# Fitting a minibinder to the strands of a Variovorax DUF1579 protein

How does a small protein grip a surface that is partly oily and partly charged? This site on a DUF1579 domain-containing protein from Variovorax mixes tyrosine rings and aliphatic side chains with acids, bases and exposed strand backbone. A binder has to cover the nonpolar parts while compensating any polar group that it cuts off from water.

All the structures and binding effects described here are computed, not measured.

The target sequence: MSAALFAAAAVHAQALPPGVRLGMSAEELQAALPAAERVQRPQRLSGGLVGSWRAAPVEMAGLLFEPTFFFAASELRRVEYVASAQSTPDAGSSAFTALVQWGRGAFGSELSSRDPGSAYAAWVSNDTDIYVQQQSGDPRRASVRLVYKARQLRDGSEL

The starting minibinder, 63 residues long: SVRLTYGPFEVEVPLDLPLDKSDFRRLILAYGKKNGITISFKELEEAAQALLEAFQRAVREAQ

Predicted starting complex, target first:
């Protein structure tokens, strides 16, 4: 890598960690991320998703994001990077903007919506849905998240 | 598949997938962009929740 090309250096905003792909088993995830840890009281989401694994925080866009790996039917279907923004003066707005700019370069034009205190941007890339969300209506719970999930809607929803 | 509506928004989705609210957010935003409808985040969340609930009802009735 001569230089420079990725001023966005490894941790600005990124694809899934090296060796991690949606659809993999937990055993394969552990092989790709040996330091990943099992979550004792995992979050459960609709569709049978269980956030059973977590990895070390990664710096992106000036915040520390903790990735949680959600499995359903023994397959990785969702990865959520979540960062607290409660200690930032702008409740994560600059981080959201930086992640959207990165996403435009990686995935193309976003679909987005914005209010004072909340923002959302979404993409589809191949078999993956990606979104970034800022929630800052309550400053004590302000957060930014970047989510990769297995794409379920193929085209009739092309929107 | 089932056709679901909320206000000016209309989406058609298959009944055999475990869709979640983020799927409906994306569909609503895409519909709005195609049809020139601007939606705030609060309205987006309300519409996505309503469509998710309608979807879940349709899934139950198809069983």
């Amino acid at each position: 890598m001569s230089a420079a090309l990725f001023a966005a250096a490894a941790v600005h905003a990124q694809a899934l960690p090296p060796g991690v792909r949606l659809g993999m088993s937990a055993e394969e995830l552990q092989a790709a991320l040996p330091a990943a840890e099992r979550v004792q009281r995992p979050q459960r989401l609709s569709g049978g998703l269980v956030g059973s694994w977590r990895a070390a925080p990664v710096e992106m866009a000036g915040l520390l994001f903790e990735p949680t790996f959600f499995f359903a039917a023994s397959e990785l279907r969702r990865v959520e990077y979540v960062a607290s923004a409660q200690s930032t003066p702008d409740a994560g707005s600059s981080a959201f903007t930086a992640l959207v700019q990165w996403g435009r370069g990686a995935f193309g034009s976003e679909l987005s919506s914005r209010d004072p205190g909340s923002a959302y941007a979404a993409w589809v890339s191949n078999d993956t849905d990606i979104y970034v969300q800022q929630q800052s209506g309550d400053p004590r719970r302000a957060s930014v998240r970047l989510v990769y999930k297995a794409r379920q809607l193929r085209d009739g929803s092309e929107l | 598949s089932v056709r679901l509506t909320y206000g000016p928004f209309e989406v058609e989705v298959p009944l055999d997938l475990p869709l979640d609210k983020s799927d409906f957010r994306r569909l609503i935003l895409a519909y709005g962009k195609k049809n020139g409808i601007t939606i705030s985040f609060k309205e987006l969340e309300e519409a996505a929740q309503a469509l998710l609930e309608a979807f879940q009802r349709a899934v139950r009735e198809a069983q």

The binder begins with a loop against target Q152 and L153, and with its acidic D20 and D23 paired to target K149. Its helix 1 crosses the target's strands, while the backbone of residues 39 to 42, leading into helix 2, hydrogen-bonds to target S113 and D115. Each step makes substitutions in the working design, meaning the best binder so far, and is judged against it.

## Helix 1 and the patch around target L111

Step 1, L29M/A30S, ranks worse than the start. Binder L29 lies against target L111, S112 and Y120, and methionine keeps those neighbors while adding S113. Position 30 only grazes L111 as either alanine or serine. Elsewhere, binder R25 gains a hydrogen bond to target Y131, but binder S40 loses its backbone bond to S113. That loss may contribute, though neither substitution can be blamed individually.

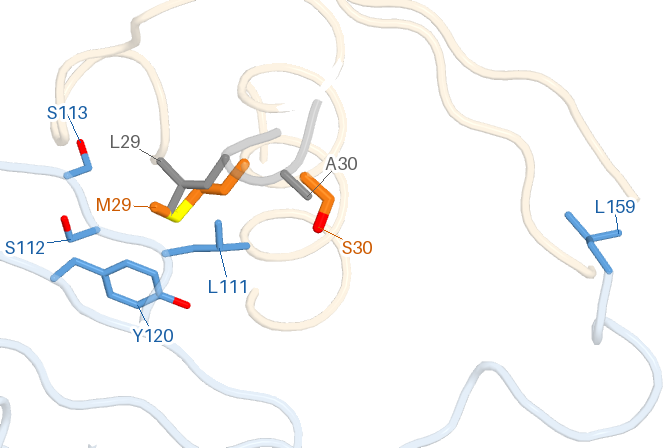
L29M/A30S near target L111, S112, S113 and Y120, with old side chains in gray, new ones in orange and target residues in blue. Throughout, dashed lines are the polar contacts of just the one model drawn; some don't hold up in repeat predictions, and the text doesn't count them.

With K34H in step 2, predicted binding is sharply reduced. The lysine merely brushes target L159, yet the histidine variant cannot be placed reliably on the target. So faint a contact does not explain the result.

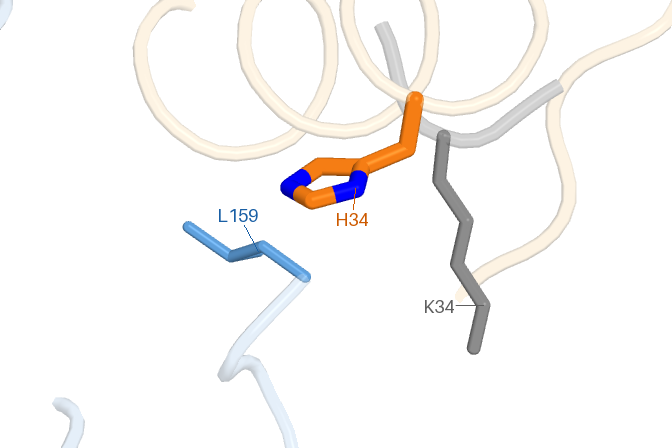
K34H beside target L159, overlaid on the earlier design's pose.

Step 3 tries L29F, a far poorer predicted binder. Where leucine nestles among target L111, S112 and Y120, phenylalanine yields no dependable complex. Both are hydrophobic, so the rigid ring may simply be the wrong shape for the space.

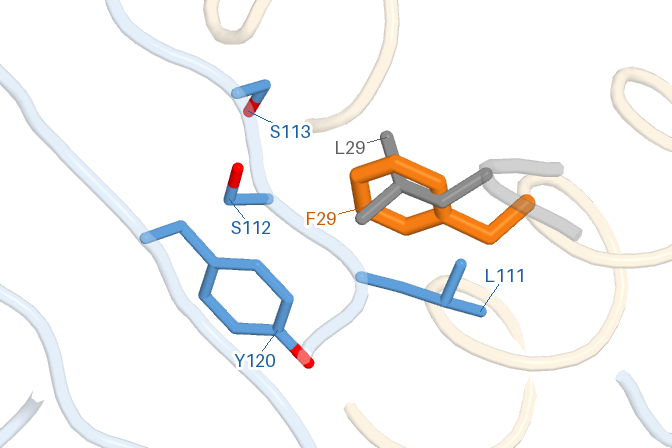
L29F among target L111, S112, S113 and Y120.

L29N, in step 4, also ranks far worse, and its binding geometry is uncertain. Asparagine is close to leucine in size, but burying its amide is costly without hydrogen-bond partners. Together, the variants suggest that this patch prefers a medium-sized aliphatic side chain.

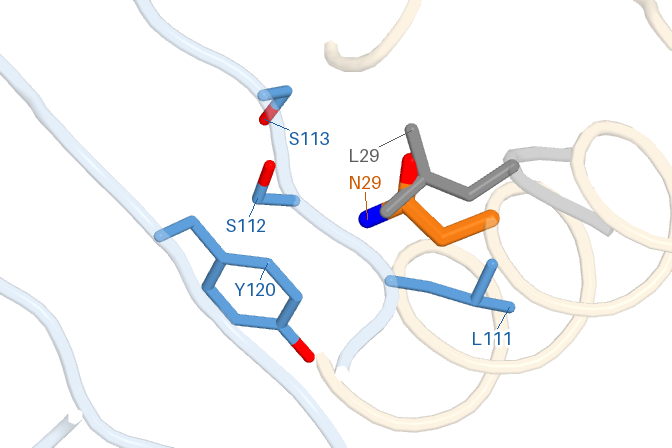
L29N with target L111, S112, S113 and Y120.

## Helix 2 and the loop before helix 1

In step 5, F41D is predicted to be severely damaging. The binder's phenylalanine rests on target D115, S118 and Y120, and without it no convincing bound arrangement emerges. Aspartate removes a broad packing surface and would bring a negative charge near D115, both plausible penalties.

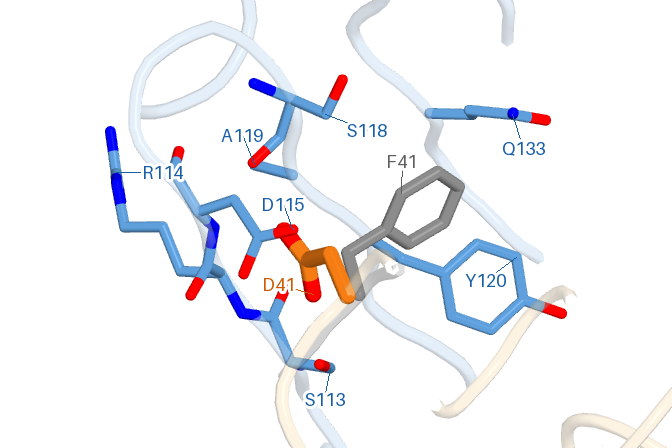
F41D superimposed on the earlier pose, near target D115, S118 and Y120.

The pair L19V/D23N underperforms badly in silico in step 6. Binder L19 normally leans on target Q152 and L153, while binder D23 forms a salt bridge with target K149 and a hydrogen bond with Q152. The variant has no trustworthy placement. Shorter reach at 19 or lost charge at 23 could be responsible, even though asparagine should ease repulsion from nearby target D129.

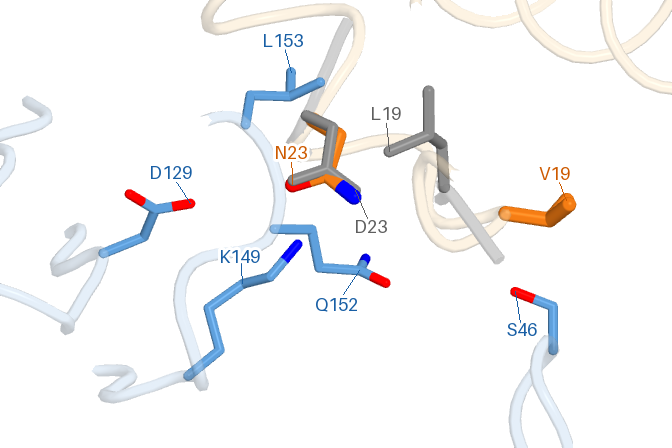
L19V/D23N on the earlier pose, with target D129, K149, Q152 and L153.

Step 7 makes L44K, and predicted binding falls steeply. Leucine only skims target S113 and Y120, but the lysine variant finds no clear docking position. One possibility is that leucine helps seat helix 2 in a way a long, charged side chain cannot.

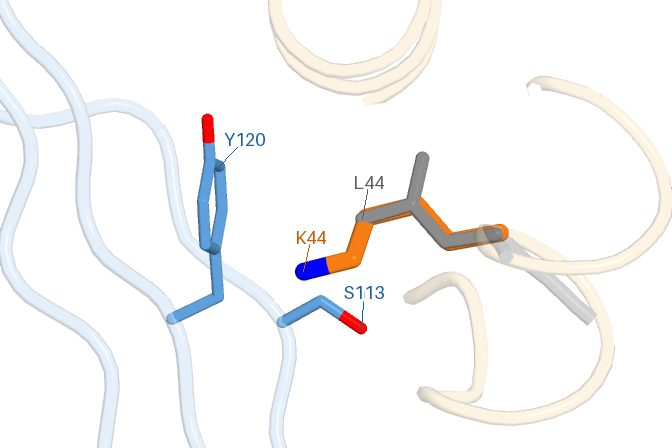
L44K laid over the earlier pose, beside target S113 and Y120.

## Helix 1 and the target's tyrosines

Step 8, S22N, ranks better. Serine touches target Y131 and hydrogen-bonds to target K149. Asparagine instead bonds to target Y120 and lies against both tyrosines, suggesting that its slightly longer, neutral side chain suits the gap between them. Binder L44 also settles onto Y120 and binder F41 reaches target A119, while binder K33 eases away from target L111. S22N joins the working design.

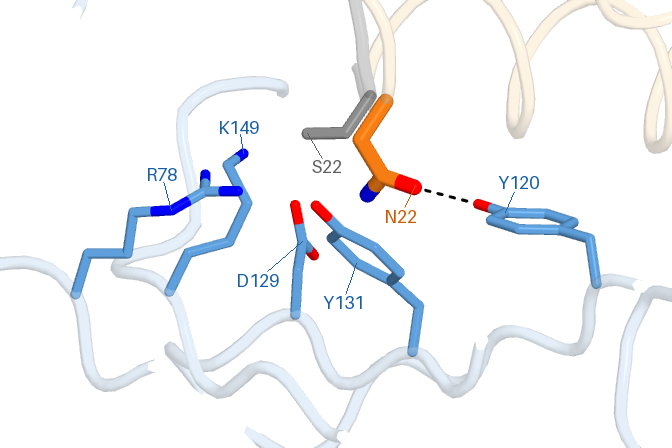
S22N among target Y120, Y131 and K149.

N22D follows in step 9 and gives a poorer predicted binder. Aspartate leaves Y120 to form salt bridges with target R78 and K149 and a hydrogen bond with Y131. Meanwhile, binder D20 loses its own bridge to R78. The new acid seems to compete for partners that are already engaged, so an added salt bridge need not be a net gain. N22 stays.

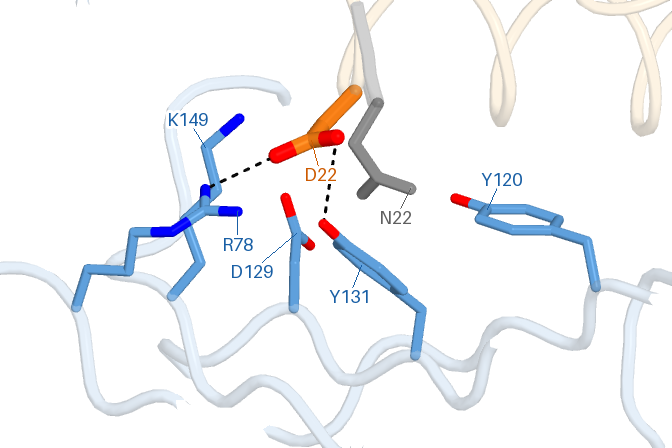
N22D with target R78, Y120, Y131 and K149.

In step 10, R25W reduces predicted binding. Tryptophan preserves arginine's contact with target Y120 and extends to target Q133. The contacts offer no clear reason for the decline.

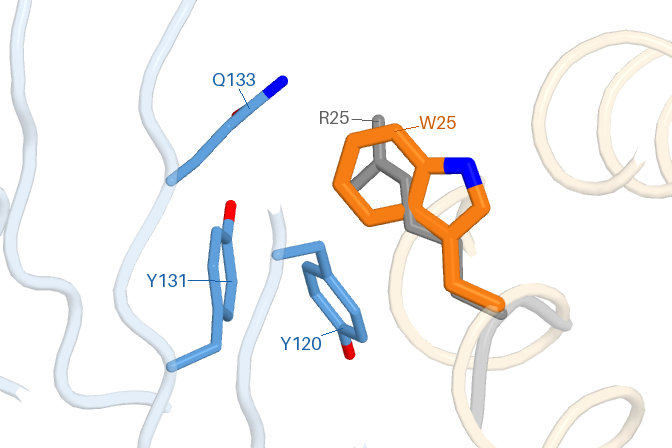
R25W near target Y120, Y131 and Q133.

## Along the target strand at S113

I39H, in step 11, underperforms in silico. Isoleucine's backbone hydrogen bond to target S113 gives way to a glancing contact. Binder S40 loses its bond to S113 too, and binder L44 leaves target Y120, although binder F41 gains contact with S113. Isoleucine branches close to the backbone and favors extended conformations, so it may hold this stretch in line better than histidine does.

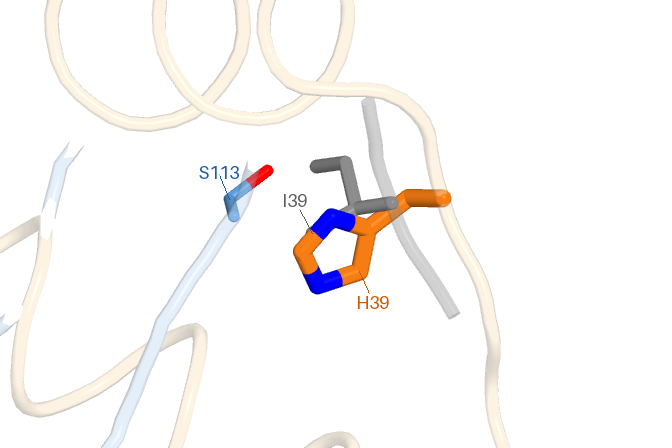
I39H beside target S113.

Step 12 introduces S40L, which ranks worse. The backbone bond to target S113 survives, and binder R26 gains a salt bridge to target E158. However, the new leucine finds no packing partner on the target, and binder L44 again slips off Y120, which may account for the cost.

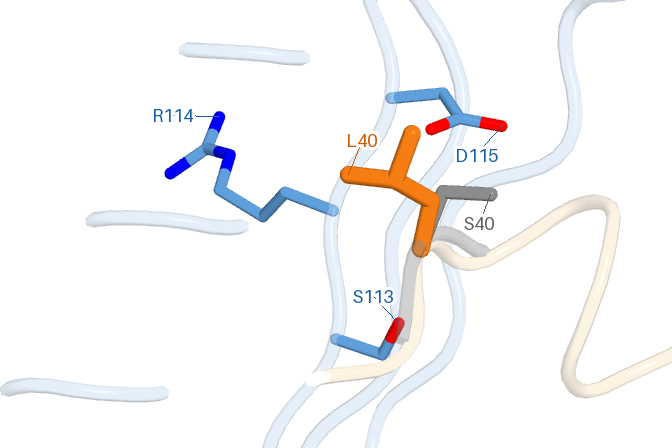
S40L alongside target S113, R114 and D115.

L44Y is predicted to be highly damaging in step 13. Leucine sits against target Y120 in the working design, whereas tyrosine leaves the complex poorly defined. Taken with L44K, this points to a need for a compact, nonpolar side chain.

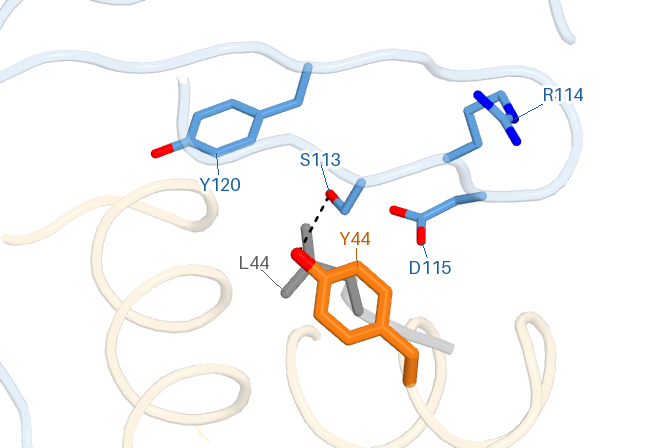
L44Y near target S113, R114, D115 and Y120.

## The two helices across the target's strands

Step 14 combines R25Q/L27V, and predicted binding is essentially unchanged. Glutamine still meets target Y120, and valine still meets target L153. Binder R3, E10 and E12 pick up contacts with target L159, while binder P14 loses L153 and binder N22 loses its hydrogen bond to Y120. That bond may therefore be only part of asparagine's value. The pair is not carried forward.

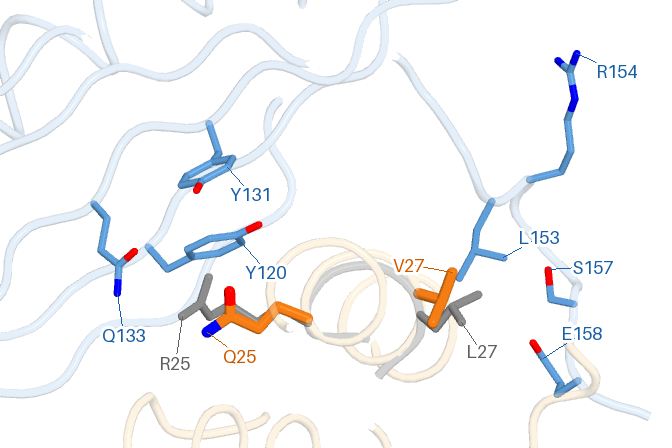
R25Q/L27V with target Y120, Y131, L153 and S157.

In step 15, F41Y outperforms the working design in silico. Tyrosine retains the backbone bonds to target S113 and D115, as well as the packing against R114, D115, S118, A119 and Y120. It adds a hydrogen bond to target Q133. The likely advantage is that its hydroxyl finds a partner without displacing the ring, and Y41 is kept alongside N22.

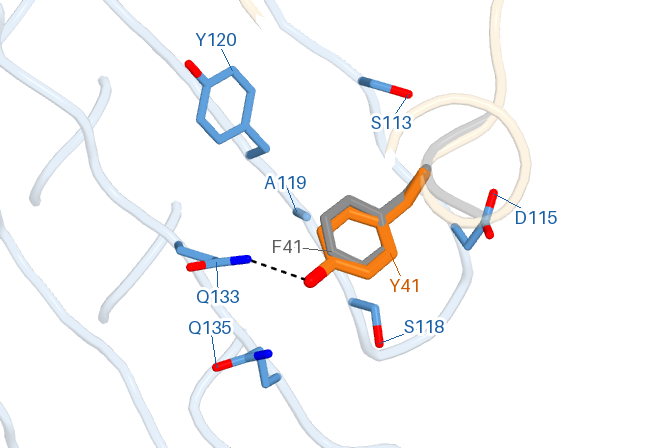
F41Y among target D115, S118, A119, Y120 and Q133.

K33V, in step 16, ranks far worse. Lysine makes only marginal contact with target L111, yet valine leaves no reliable model of the complex. The contacts do not account for this, although valine's low preference for helices could play a part.

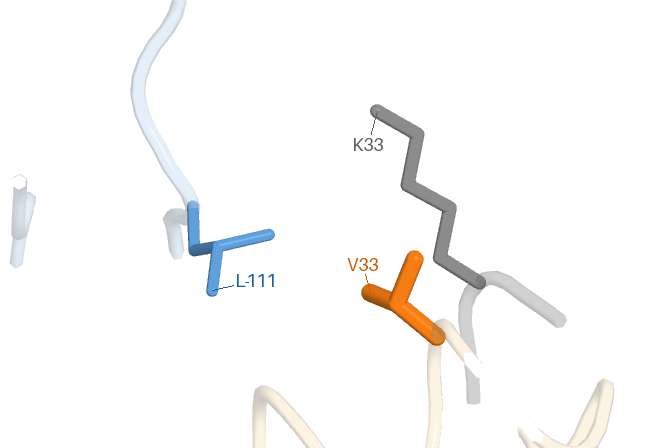
K33V beside target L111.

Step 17 brings R26M/I39V, and predicted binding improves. Arginine lies against target A122 and V124, whereas methionine lies against A122 and D129. Valine keeps both isoleucine's branching and its backbone bond to target S113. A flexible, uncharged side chain may suit the surface around A122, but neither substitution is tested alone, so the credit cannot be divided. Both enter the working design.

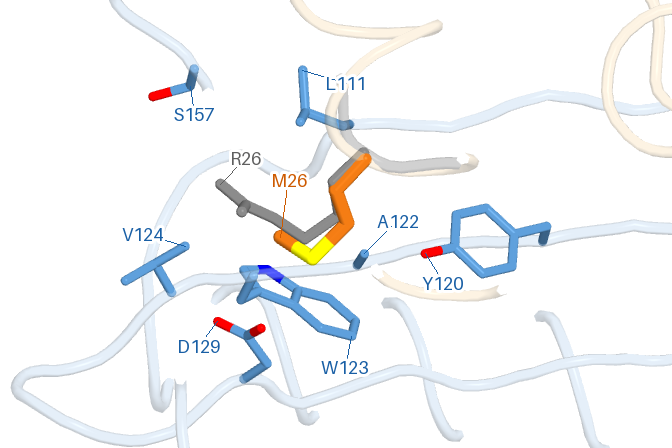
R26M near target A122, V124 and D129.

V39Q/Y41R, in step 18, is a much poorer predicted binder. The original residues bond to the target strand through their backbones, and the tyrosine also engages target Y120 and Q133. The variant's position on the target is unresolved. Losing the branching at 39, the ring at 41, or both could explain it.

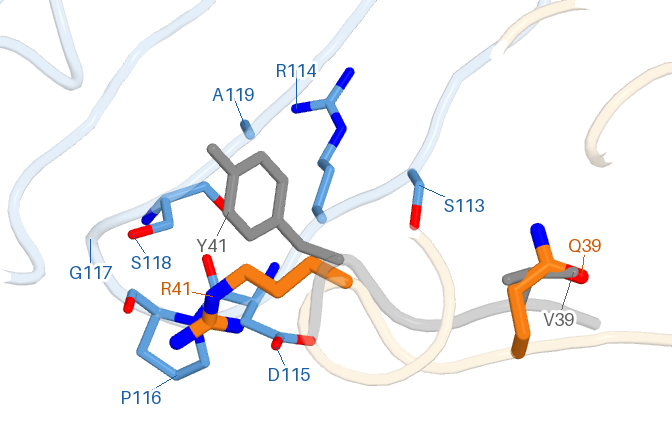
V39Q/Y41R overlaid on the earlier pose, along target S113, R114, D115 and S118.

With N22M in step 19, predicted binding is greatly reduced. Methionine abandons target Y120 and stretches across target D129, I130, Y131 and K149. It touches more of the target than asparagine does, but probably pays for covering charged groups that it cannot pair with. N22 is retained.

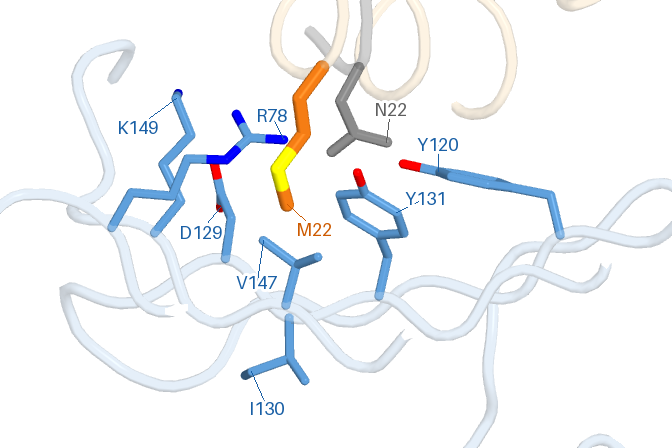
N22M among target Y120, D129, I130, Y131 and K149.

## The whole interface

The best design overall is the one from step 17. It carries S22N/R26M/I39V/F41Y and ranks far better than the start, with a confidently predicted interface.

Its sequence: SVRLTYGPFEVEVPLDLPLDKNDFRMLILAYGKKNGITVSYKELEEAAQALLEAFQRAVREAQ

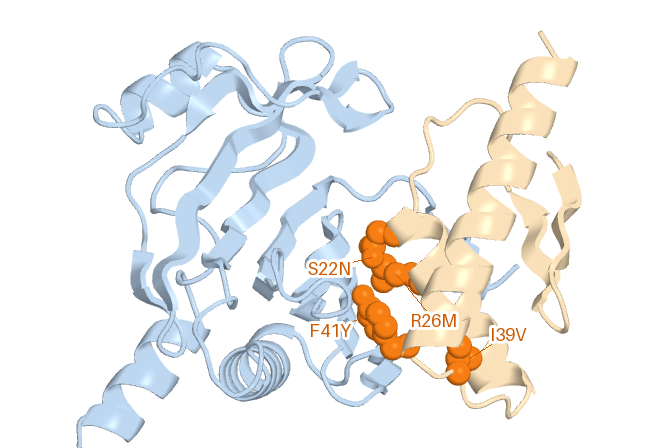
The final complex, with the target in pale blue, the binder in pale orange and side chains that differ from the start as orange spheres.

The predictions favor a binder that surrounds target Y120 while pairing its backbone with target S113 and D115. Binder position 41 calls for an aromatic ring, preferably a tyrosine that can reach target Q133. Position 22 does best with asparagine, a short, neutral amide touching both Y120 and Y131. Leucine is preferred at 29 and 44, a branched valine or isoleucine at 39, and serine over leucine at 40. Methionine at 26 is favored in combination with valine at 39.

At the other end of the site, the best model keeps binder D20 paired with target R78 and K149, binder D23 with K149, and nonpolar binder residues 19 and 27 against target L153. Glutamine at 25 with valine at 27 is predicted to be tolerated.

The predictions argue against charge at 41 or 44, acid or methionine at 22, a polar amide at 29, and bulky rings at 25, 29 or 44. They also favor leaving the binder's lysines at 33 and 34 in place, even though these hardly meet the target.